The target is a VOC domain-containing protein, and the sequence used here may cover just one domain of it.

Target sequence: MTVELFAGVPVSDLPRALDWYGRLFGAEPSFLPNDVEAVWEVAEHRHVYVELKPEDAGHSMVTLFVDDLDERVAAITDRGLEPALRETYDNGVRKVTYRDPDGNEVGLGGGPVAA

The site centres on a loop that mixes hydrophobic and polar side chains, bordered by a short stretch of helix and by strands bearing aromatic and acidic residues. The binder is an antibody Fv of 235 residues, made up of a VH and a VL chain.

Starting design: VH: EVQLVESGAEVKKPGSSVKVSCKASGDTFSKGLISWVRQAPGQGLEWMGGIIIRLDKANYAQKFQGRVTITADESTSTAYMELSSLRSEDTAVYYCARHPQYDPDRPLGGFYLAVWGQGTTVTVSS VL: QSALTQPASVSGSLGQSVTISCTGSSSDIGELGFLSWYQQHPGKAPNLMIYDTTRASGVSNRFSGSKSGNTASLTISGLQAEDEADYYCSSYQSHNIIVFGGGTKLTVL

Here is the predicted structure of the unmutated complex.
């Protein structure tokens, strides 16, 4: 049995969120299950979706841990987004946080720079 | 009660275009999906494309990509399907169909075609 | 992949039950969760019968839908003469595509 993950991100303006998350993920949504939700498959069986739900907008945190952090950050910058925060923790883990127009946070985590 | 009323039958020559209208009533037009589905004589149902009205976002079946344009006019609560470069194989009944408004108790529920128009017969002959 | 396969025809006697199958491929969750069934009498527009496994409003409880793996089933119990029609399954799939099966002609004997 396979578990499918759908991480929900509440937003207040769906067209604006489609543009912002399209720039973040570098792709159009994988599918639109209705007229208030949009889904990106960020990896096999792992999805991030936005939902038009103004009353909860801005309160989500999602972090993707990746092995190509610097390449992803560079590509996101080329698509017009800048991080809200860059961190390096004591164990060498790096995290780059993006904040959408509603205040939801999407982080990209990665290990120390390889030698 | 949601109702869909389509425009009348059309007779067309090969190489021309047809534009079929679908007027909706009984719900909030800007919400949901309108799809176009055709059925050639003696054949099954074939989805051509649809439009998510709130987003002005149309998607098309690969077979029709480049020949079909689906639009919506919120001021008249009317959707349109235009098919160009008509061939005799395009002779069919053309249905519009509508997914109702989003149900918050059915998140990630997908679209389904709850209400159908009466169908528009398009005949392509020389 | 995007195709849905139905038997071309099924038959049953008055009062019996029949089951119509619809088999597709599964490539992501959207295809598995978004299947619906339509009935079409000759010369008429299709009518929604089942979405997922829920009966549409006004549909007799003689109609039921189920899904297992890549196969959905429409079961019609207590067959009546008016059940003779064409039946289509449909799936809302990734990339915002809707696909219909080829249709199944139900004959009531």
């Amino acid at each position: 049995m396979t578990v499918e993950l759908f991480a929900g991100v509440p937003v207040s303006d769906l067209p604006r969120a489609l543009d912002w998350y399209g720039r973040l993920f570098g792709a159009e949504p994988s599918f639109l299950p209705n007229d208030v939700e949009a889904v990106w498959e960020v990896a096999e069986h792992r999805h991030v979706y936005v939902e038009l739900k103004p009353e909860d907008a801005g309160h989500s945190m999602v972090t993707l841990f990746v092995d190509d952090l610097d390449e992803r950050v560079a590509a996101i910058t080329d698509r017009g987004l800048e991080p809200a925060l860059r961190e390096t923790y004591d164990n060498g883990v790096r995290k780059v946080t993006y904040r959408d127009p509603d205040g939801n946070e999407v982080g990209l985590g990665g290990g120390p720079v390889a030698a | 009660e949601v109702q869909l009323v389509e425009s009348g039958a059309e007779v067309k020559k090969p190489g021309s275009s047809v534009k079929v209208s679908c007027k909706a009533s009984g719900d909030t037009f800007s919400k949901g999906l309108i799809s176009w589905v055709r059925q050639a004589p003696g054949q099954g149902l074939e989805w051509m494309g649809g439009i998510i009205i709130r987003l002005d976002k149309a998607n098309y079946a690969q077979k029709f990509q480049g020949r079909v344009t689906i639009t919506a006019d919120e001021s008249t609560s009317t959707a349109y399907m235009e098919l160009s470069s008509l061939r005799s194989e395009d002779t069919a009944v053309y249905y519009c169909a509508r997914h109702p408004q989003y149900d918050p108790d059915r998140p990630l529920g997908g679209f389904y075609l709850a209400v159908w128009g009466q169908g528009t017969t398009v005949t392509v002959s020389s | 992949q995007s195709a849905l396969t139905q038997p071309a025809s099924v038959s049953g006697s008055l009062g019996q039950s029949v089951t119509i199958s619809c088999t597709g491929s599964s490539s992501d969750i959207g295809e598995l969760g978004f299947l619906s069934w339509y009935q079409q009498h000759p010369g008429k527009a299709p009518n929604l019968m089942i979405y997922d496994t829920t009966r549409a409003s006004g549909v007799s409880n003689r109609f039921s839908g189920s899904k297992s793996g890549n196969t959905a089933s429409l079961t019609i119990s207590g067959l009546q003469a008016e059940d003779e029609a064409d039946y289509y399954c449909s799936s809302y799939q990734s990339h915002n595509i809707i696909v219909f099966g080829g249709g199944t002609k139900l004959t009531v004997l």

Every structure and binding effect described here is computed, not measured. Numbering runs sequentially along each chain and follows no antibody scheme. Binder residues are marked VH or VL, and unmarked residues belong to the target. Each trial mutates the best design so far, the incumbent, and is judged against it.

What happens when the starting design takes VH Ile52Tyr/Leu55Ile in CDR-H2 and VL His95Leu in CDR-L3?

Prediction: The variant underperforms in silico. In the starting design, VH Ile52 rests against Leu32 and Asp35, VH Leu55 meets the hydrophobic patch of Leu14, Pro15 and Leu18, and VL His95 shares a backbone hydrogen bond with Ser30. The mutant cannot be placed reliably on the target, so its contacts are unknown and no single mutation can be blamed.

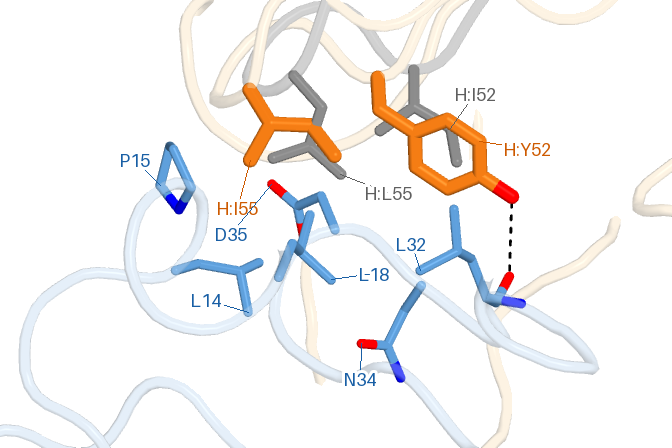
VH Ile52Tyr/Leu55Ile, with old side chains in gray, new ones in orange, and target Leu14, Pro15, Leu18, Leu32, Asn34 and Asp35 in blue. Here and below, any dashes link polar atoms that lie close in one sampled model; the text counts only contacts that most of the models share.

What does VL Glu31Asp do in CDR-L1?

Prediction: Predicted affinity holds about level, and the starting design stays. The mutation shortens the side chain by one carbon while preserving its negative charge, and neither version keeps a steady contact with the target.

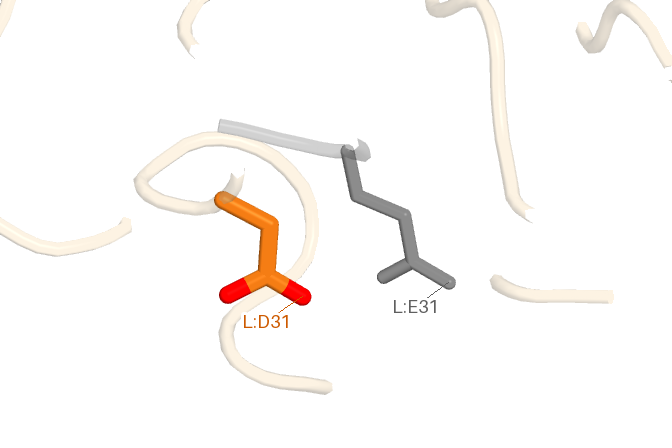
VL Glu31Asp, with the old binder overlaid on the new pose and no target residue near enough to draw.

How does VH Gly32Arg/Gly109Leu/Phe111Asn, spanning CDR-H1 and CDR-H3, fare?

Prediction: The modelled interface deteriorates sharply. Beforehand, VH Gly32 hydrogen-bonds through its backbone to Asp35, while VH Gly109 grazes Pro33 and Asn34 and VH Phe111 lies against both. Bulky replacements for two glycines could crowd the site or distort the loops, and asparagine gives up an aromatic surface. These remain possibilities, since the mutant has no trustworthy pose.

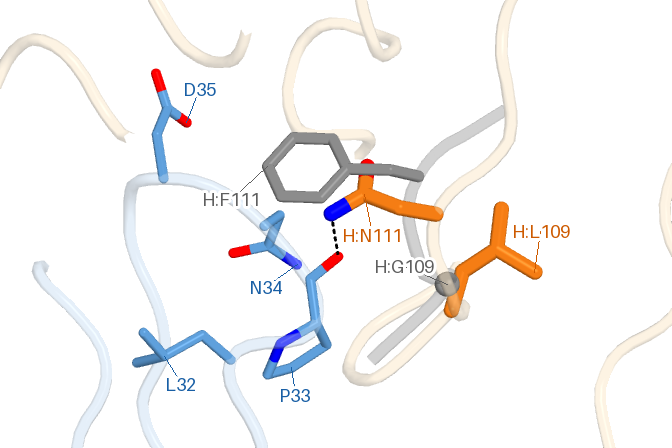
VH Gly109Leu/Phe111Asn beside target Leu32, Pro33, Asn34 and Asp35.

What comes of combining VH Leu55Ile/Tyr102Leu with VL Phe34Trp?

Prediction: The combination is predicted to diminish binding. VH Ile55 keeps Leu18 but loses Leu14 and Pro15. In CDR-H3, VH Leu102 touches Asn34 and Val36 but misses Glu37, which the tyrosine reaches. In CDR-L1, VL Trp34 meets Phe31 just as phenylalanine does. Thinner packing at the VH positions is a plausible cause, though this trial cannot separate the three mutations.

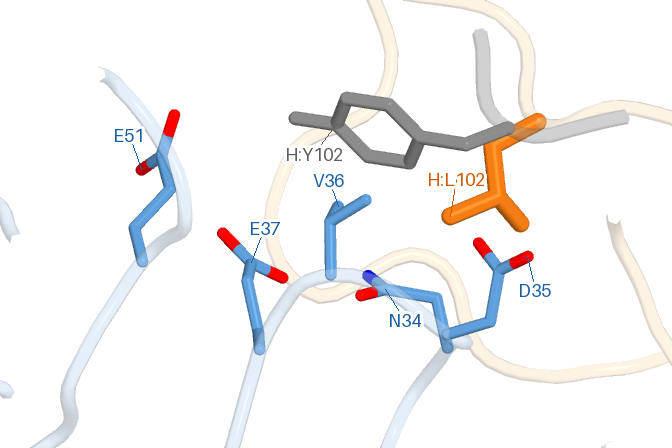
VH Tyr102Leu with target Asn34, Asp35, Val36, Glu37 and Glu51.

What is the effect of VL Ile29Glu in CDR-L1?

Prediction: The variant roughly ties the incumbent in silico and is not kept. Neither residue engages the target steadily. Elsewhere, VH Gly109 gains a backbone hydrogen bond to Asn34, and VH Phe111 gains one with Pro33 along with packing against Asp35, while VL Asn96 loses contact with Phe31. This reshuffling brings no evident net benefit.

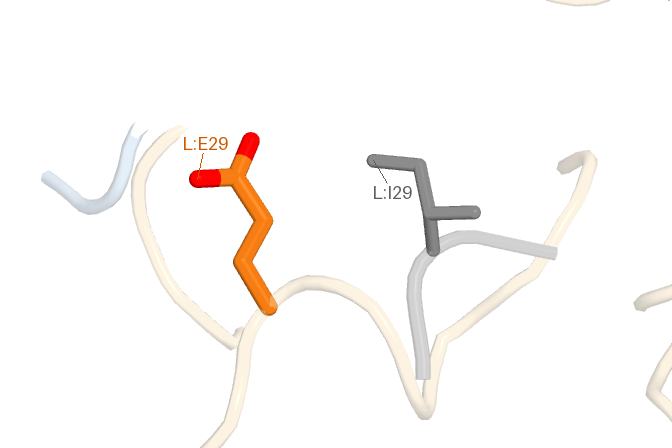
VL Ile29Glu, with the old binder laid over the new pose and no target residue in drawing range.

How does the design respond to VL Glu31Asp/Phe34Tyr/Ser94Lys?

Prediction: Predicted affinity rises, and this variant becomes the incumbent. In CDR-L3, VL Ser94 only brushes Ser30 and Phe31, whereas the long, positively charged lysine forms a salt bridge with Glu41. VL Tyr34 maintains the aromatic contact with Phe31, and VL Asp31 stays clear of the target. VH Gly109 also gains a backbone hydrogen bond to Asn34 and VL Leu32 picks up Glu4, while VL Asn96 lets go of Phe31. The salt bridge is an appealing explanation, but the lysine's effect cannot be separated from that of its companions.

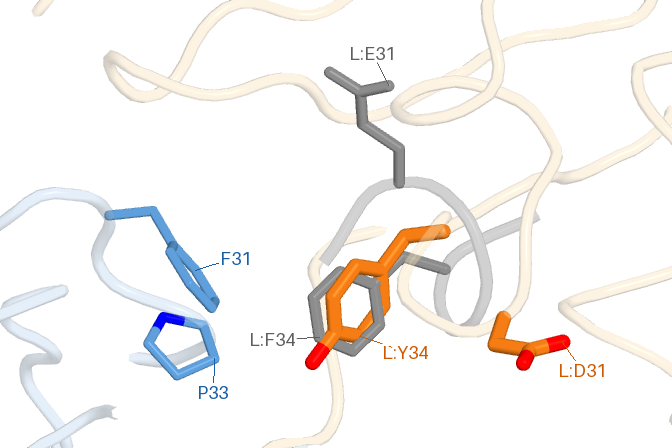
VL Glu31Asp/Phe34Tyr with target Phe31 and Pro33.

What follows from VL Tyr34Ala in CDR-L1?

Prediction: The modelled interface deteriorates, so the tyrosine stays. Its ring lies against Phe31, while alanine's lone methyl group finds no lasting partner. The contact between VL Leu32 and Glu4 disappears too. Phenylalanine, tryptophan and tyrosine all reach Phe31 from here, suggesting that a large side chain is needed to span the gap.

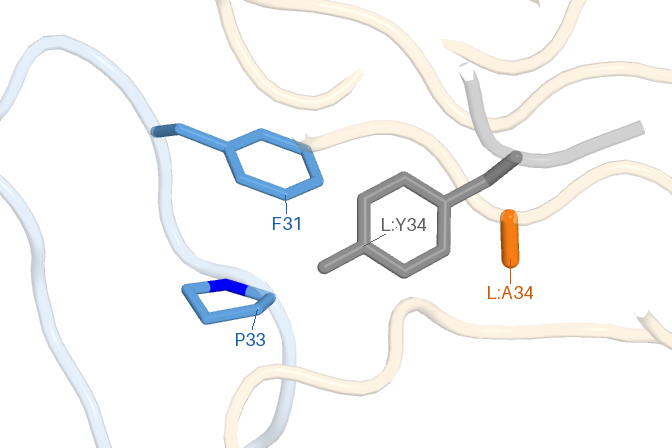
VL Tyr34Ala beside target Phe31 and Pro33.

What does VH Tyr102Leu do on its own?

Prediction: Predicted affinity falls. In this incumbent the tyrosine covers Asn34 and Val36, but leucine retains only Asn34, and VL Leu32 again loses Glu4. A broad, flat ring seems to suit this stretch of the target loop better than a shorter, branched chain. The same mutation may therefore account for part of the fourth trial's result.

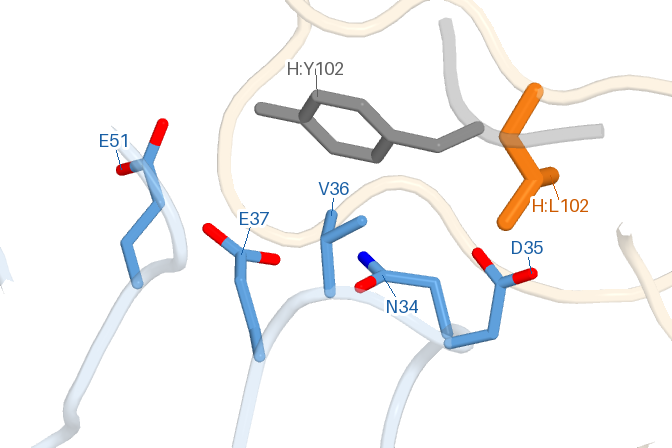
VH Tyr102Leu among target Asn34, Asp35, Val36, Glu37 and Glu51.

Where does VL Gly30Glu, in CDR-L1, leave the design?

Prediction: Modelled binding is essentially unchanged, and the incumbent stands. Neither residue has a stable target contact. VL Leu32 loses Glu4 and Phe6, and VL His95 loses its backbone hydrogen bond with Ser30, which hints that these contacts can come and go at little cost.

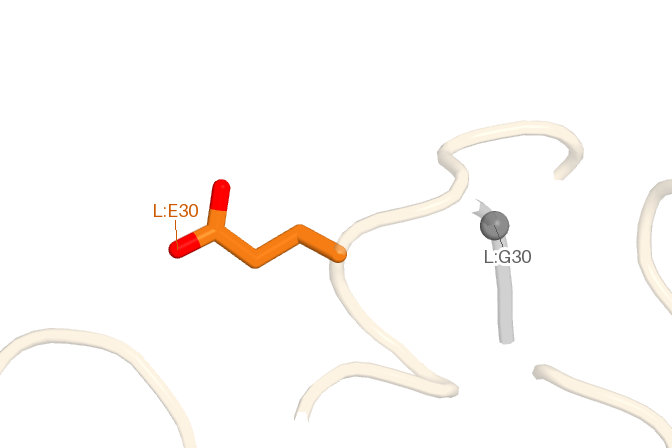
VL Gly30Glu, with the old binder superimposed on the new pose and no target residue close enough to show.

How does VH Asp105Lys perform together with VL Lys94Arg/His95Tyr?

Prediction: This set underperforms the incumbent in silico. VH position 105, in CDR-H3, makes no steady target contact with either charge. VL Arg94 preserves the salt bridge to Glu41, but VL Tyr95 merely skims Ser30, where histidine has a backbone hydrogen bond. That bond also vanishes in the previous trial without penalty, so the contacts do not settle the cause.

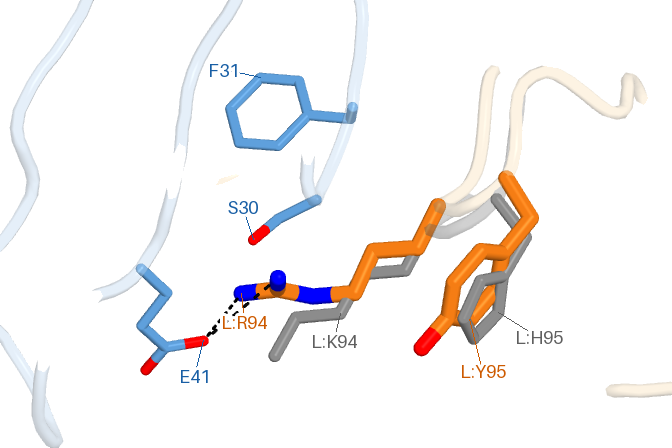
VL Lys94Arg/His95Tyr with target Ser30, Phe31 and Glu41.

What does VH Ile52Tyr do on its own?

Prediction: The mutation is predicted to boost binding and is carried forward. Tyrosine keeps isoleucine's packing against Leu32 and Asp35, extends it to Asn34, and adds a hydrogen bond to the backbone of Leu32. A ring with a polar tip appears well matched to a loop offering both packing surface and exposed backbone.

The gain comes despite losses nearby: the hydrogen bond from VH Arg54 to the Asp35 backbone, the contact of VH Leu55 with Leu18, and that of VH Phe111 with Asn34. The first trial includes this same tyrosine, so its result probably reflects the accompanying mutations or the different background.

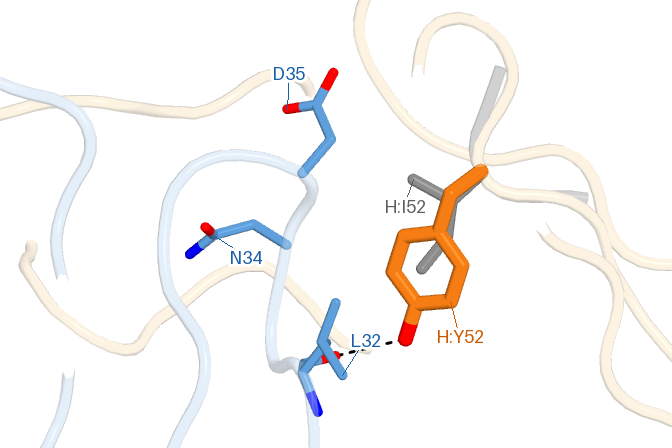
VH Ile52Tyr beside target Leu32, Asn34 and Asp35.

How does VH Tyr52Val compare at the same position?

Prediction: Predicted affinity falls steeply. Valine still touches Leu32 and Asp35 but gives up both Asn34 and the hydrogen bond, and VL Tyr34 loses Phe31. VH Arg54 regains its bond to the Asp35 backbone and VH Lys57 forms a salt bridge with Glu28, evidently without compensating. With tyrosine ahead of both isoleucine and valine, reach and hydrogen bonding seem to matter here.

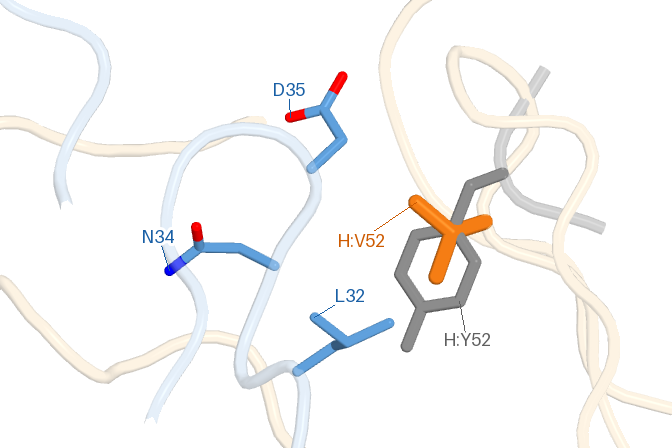
VH Tyr52Val beside target Leu32, Asn34 and Asp35.

What happens with VL Tyr92Leu in CDR-L3?

Prediction: The variant outperforms the incumbent in silico and replaces it. Just before the mutation, the tyrosine hydrogen-bonds to the Ser30 backbone and leans on Phe31. Leucine keeps only the Phe31 contact, so the contacts alone do not explain the gain. Perhaps a smaller hydrophobic side chain fits more comfortably beside that ring.

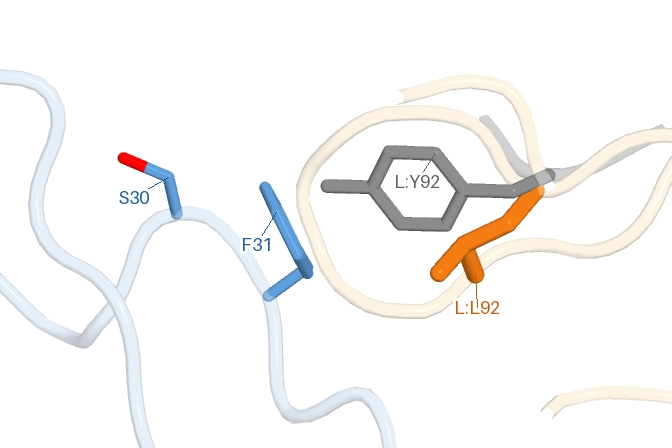
VL Tyr92Leu with target Ser30 and Phe31.

What is the result of VH Leu33Ile in CDR-H1?

Prediction: Predicted affinity hardly moves, and leucine is retained. Isoleucine reaches Asn34, whereas leucine has no regular partner on the target, and VH Lys57 gains a salt bridge to Glu28. Meanwhile, VH Arg54 and VH Leu55 stop packing against Asp35, so gains and losses may cancel.

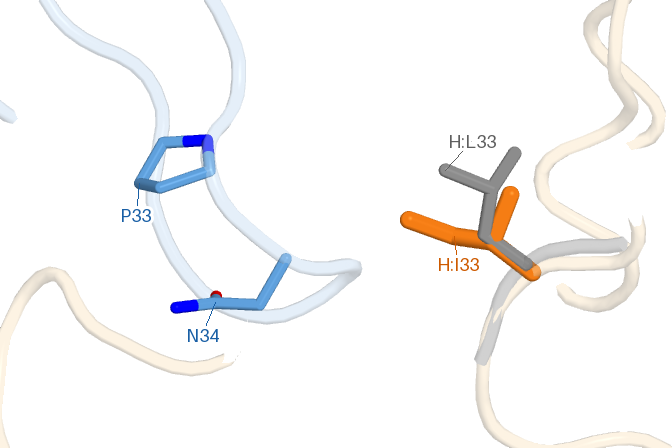
VH Leu33Ile near target Pro33 and Asn34.

How does VH Pro107Asn play out in CDR-H3?

Prediction: The modelled interface deteriorates, and the mutation is dropped. Proline makes only glancing contact with Glu37, and asparagine makes none that persists. So small a difference explains little. Because proline restricts the backbone, it may help shape the loop for its neighbour VH Leu108, which sits against the target's strands.

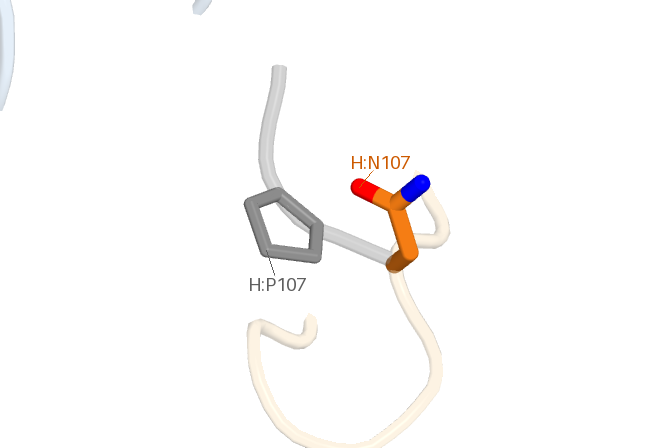
VH Pro107Asn, with the old binder overlaid on the new pose and no target residue near enough to draw.

What does VL Leu35Val do in CDR-L1?

Prediction: It is predicted to diminish binding and is not kept. Neither side chain holds a contact with the target, yet VL Tyr34 loses Phe31, VH Arg54 and VH Leu55 lose their packing against Asp35, and VL Asp31 ends up near the like-charged Glu41. The leucine may support the loop from within the antibody, making the effect indirect.

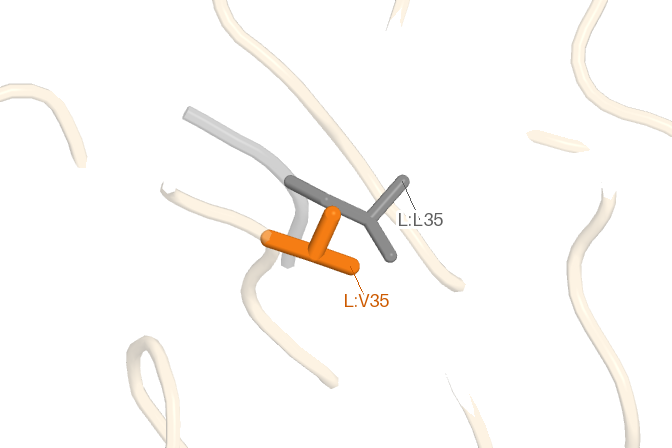
VL Leu35Val, with no target residue close enough to show.

The best design overall is the incumbent from the VL Tyr92Leu trial, carrying VH Ile52Tyr and VL Glu31Asp/Phe34Tyr/Tyr92Leu/Ser94Lys. It outperforms the start by a wide margin in silico, and its interface is modelled with moderate confidence.

Final design: VH: EVQLVESGAEVKKPGSSVKVSCKASGDTFSKGLISWVRQAPGQGLEWMGGIYIRLDKANYAQKFQGRVTITADESTSTAYMELSSLRSEDTAVYYCARHPQYDPDRPLGGFYLAVWGQGTTVTVSS VL: QSALTQPASVSGSLGQSVTISCTGSSSDIGDLGYLSWYQQHPGKAPNLMIYDTTRASGVSNRFSGSKSGNTASLTISGLQAEDEADYYCSSLQKHNIIVFGGGTKLTVL

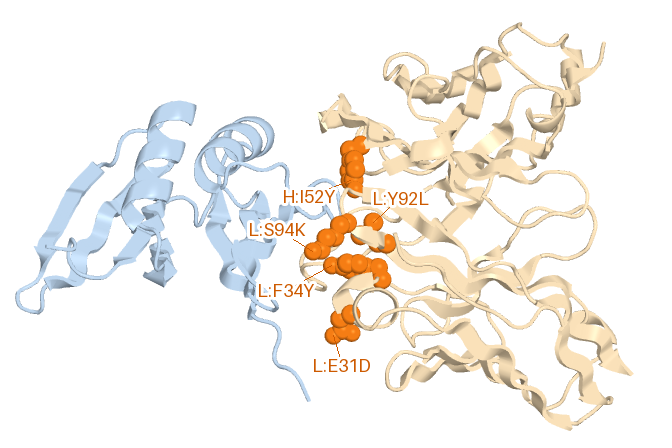
The whole final complex, with the target in pale blue, the binder in pale orange, and side chains that differ from the start as orange spheres.

The predictions favor a binder that grips the target loop from Ser30 to Val36 with both chains. The clearest preferences, each backed by single mutations, are tyrosine at VH 52 for packing and a hydrogen bond to the Leu32 backbone, tyrosine over leucine at VH 102 against Asn34 and Val36, and an aromatic ring over alanine at VL 34 against Phe31. At VL 92, also beside Phe31, they favor leucine over tyrosine.

Around that core, the best model pairs positive charges with target acids, VH Arg54 with Asp35 and VL Lys94 with Glu41. It sets hydrophobic VH Leu55 against Leu14 and Pro15, VH Leu108 against Phe6, Glu37 and Tyr49, and VH Phe111 against Pro33, while VH Gly32, VL His95 and VL Asn96 supply hydrogen bonds. None of these positions is tested alone, so their individual worth is less certain.

The predictions argue against shrinking the side chains at VH 52, VH 102 and VL 34, and against enlarging VH Gly32 and VH Gly109 while removing the ring of VH Phe111. They also favor keeping VH Pro107 and VL Leu35, which have little or no contact with the target but may hold the binding loops in shape.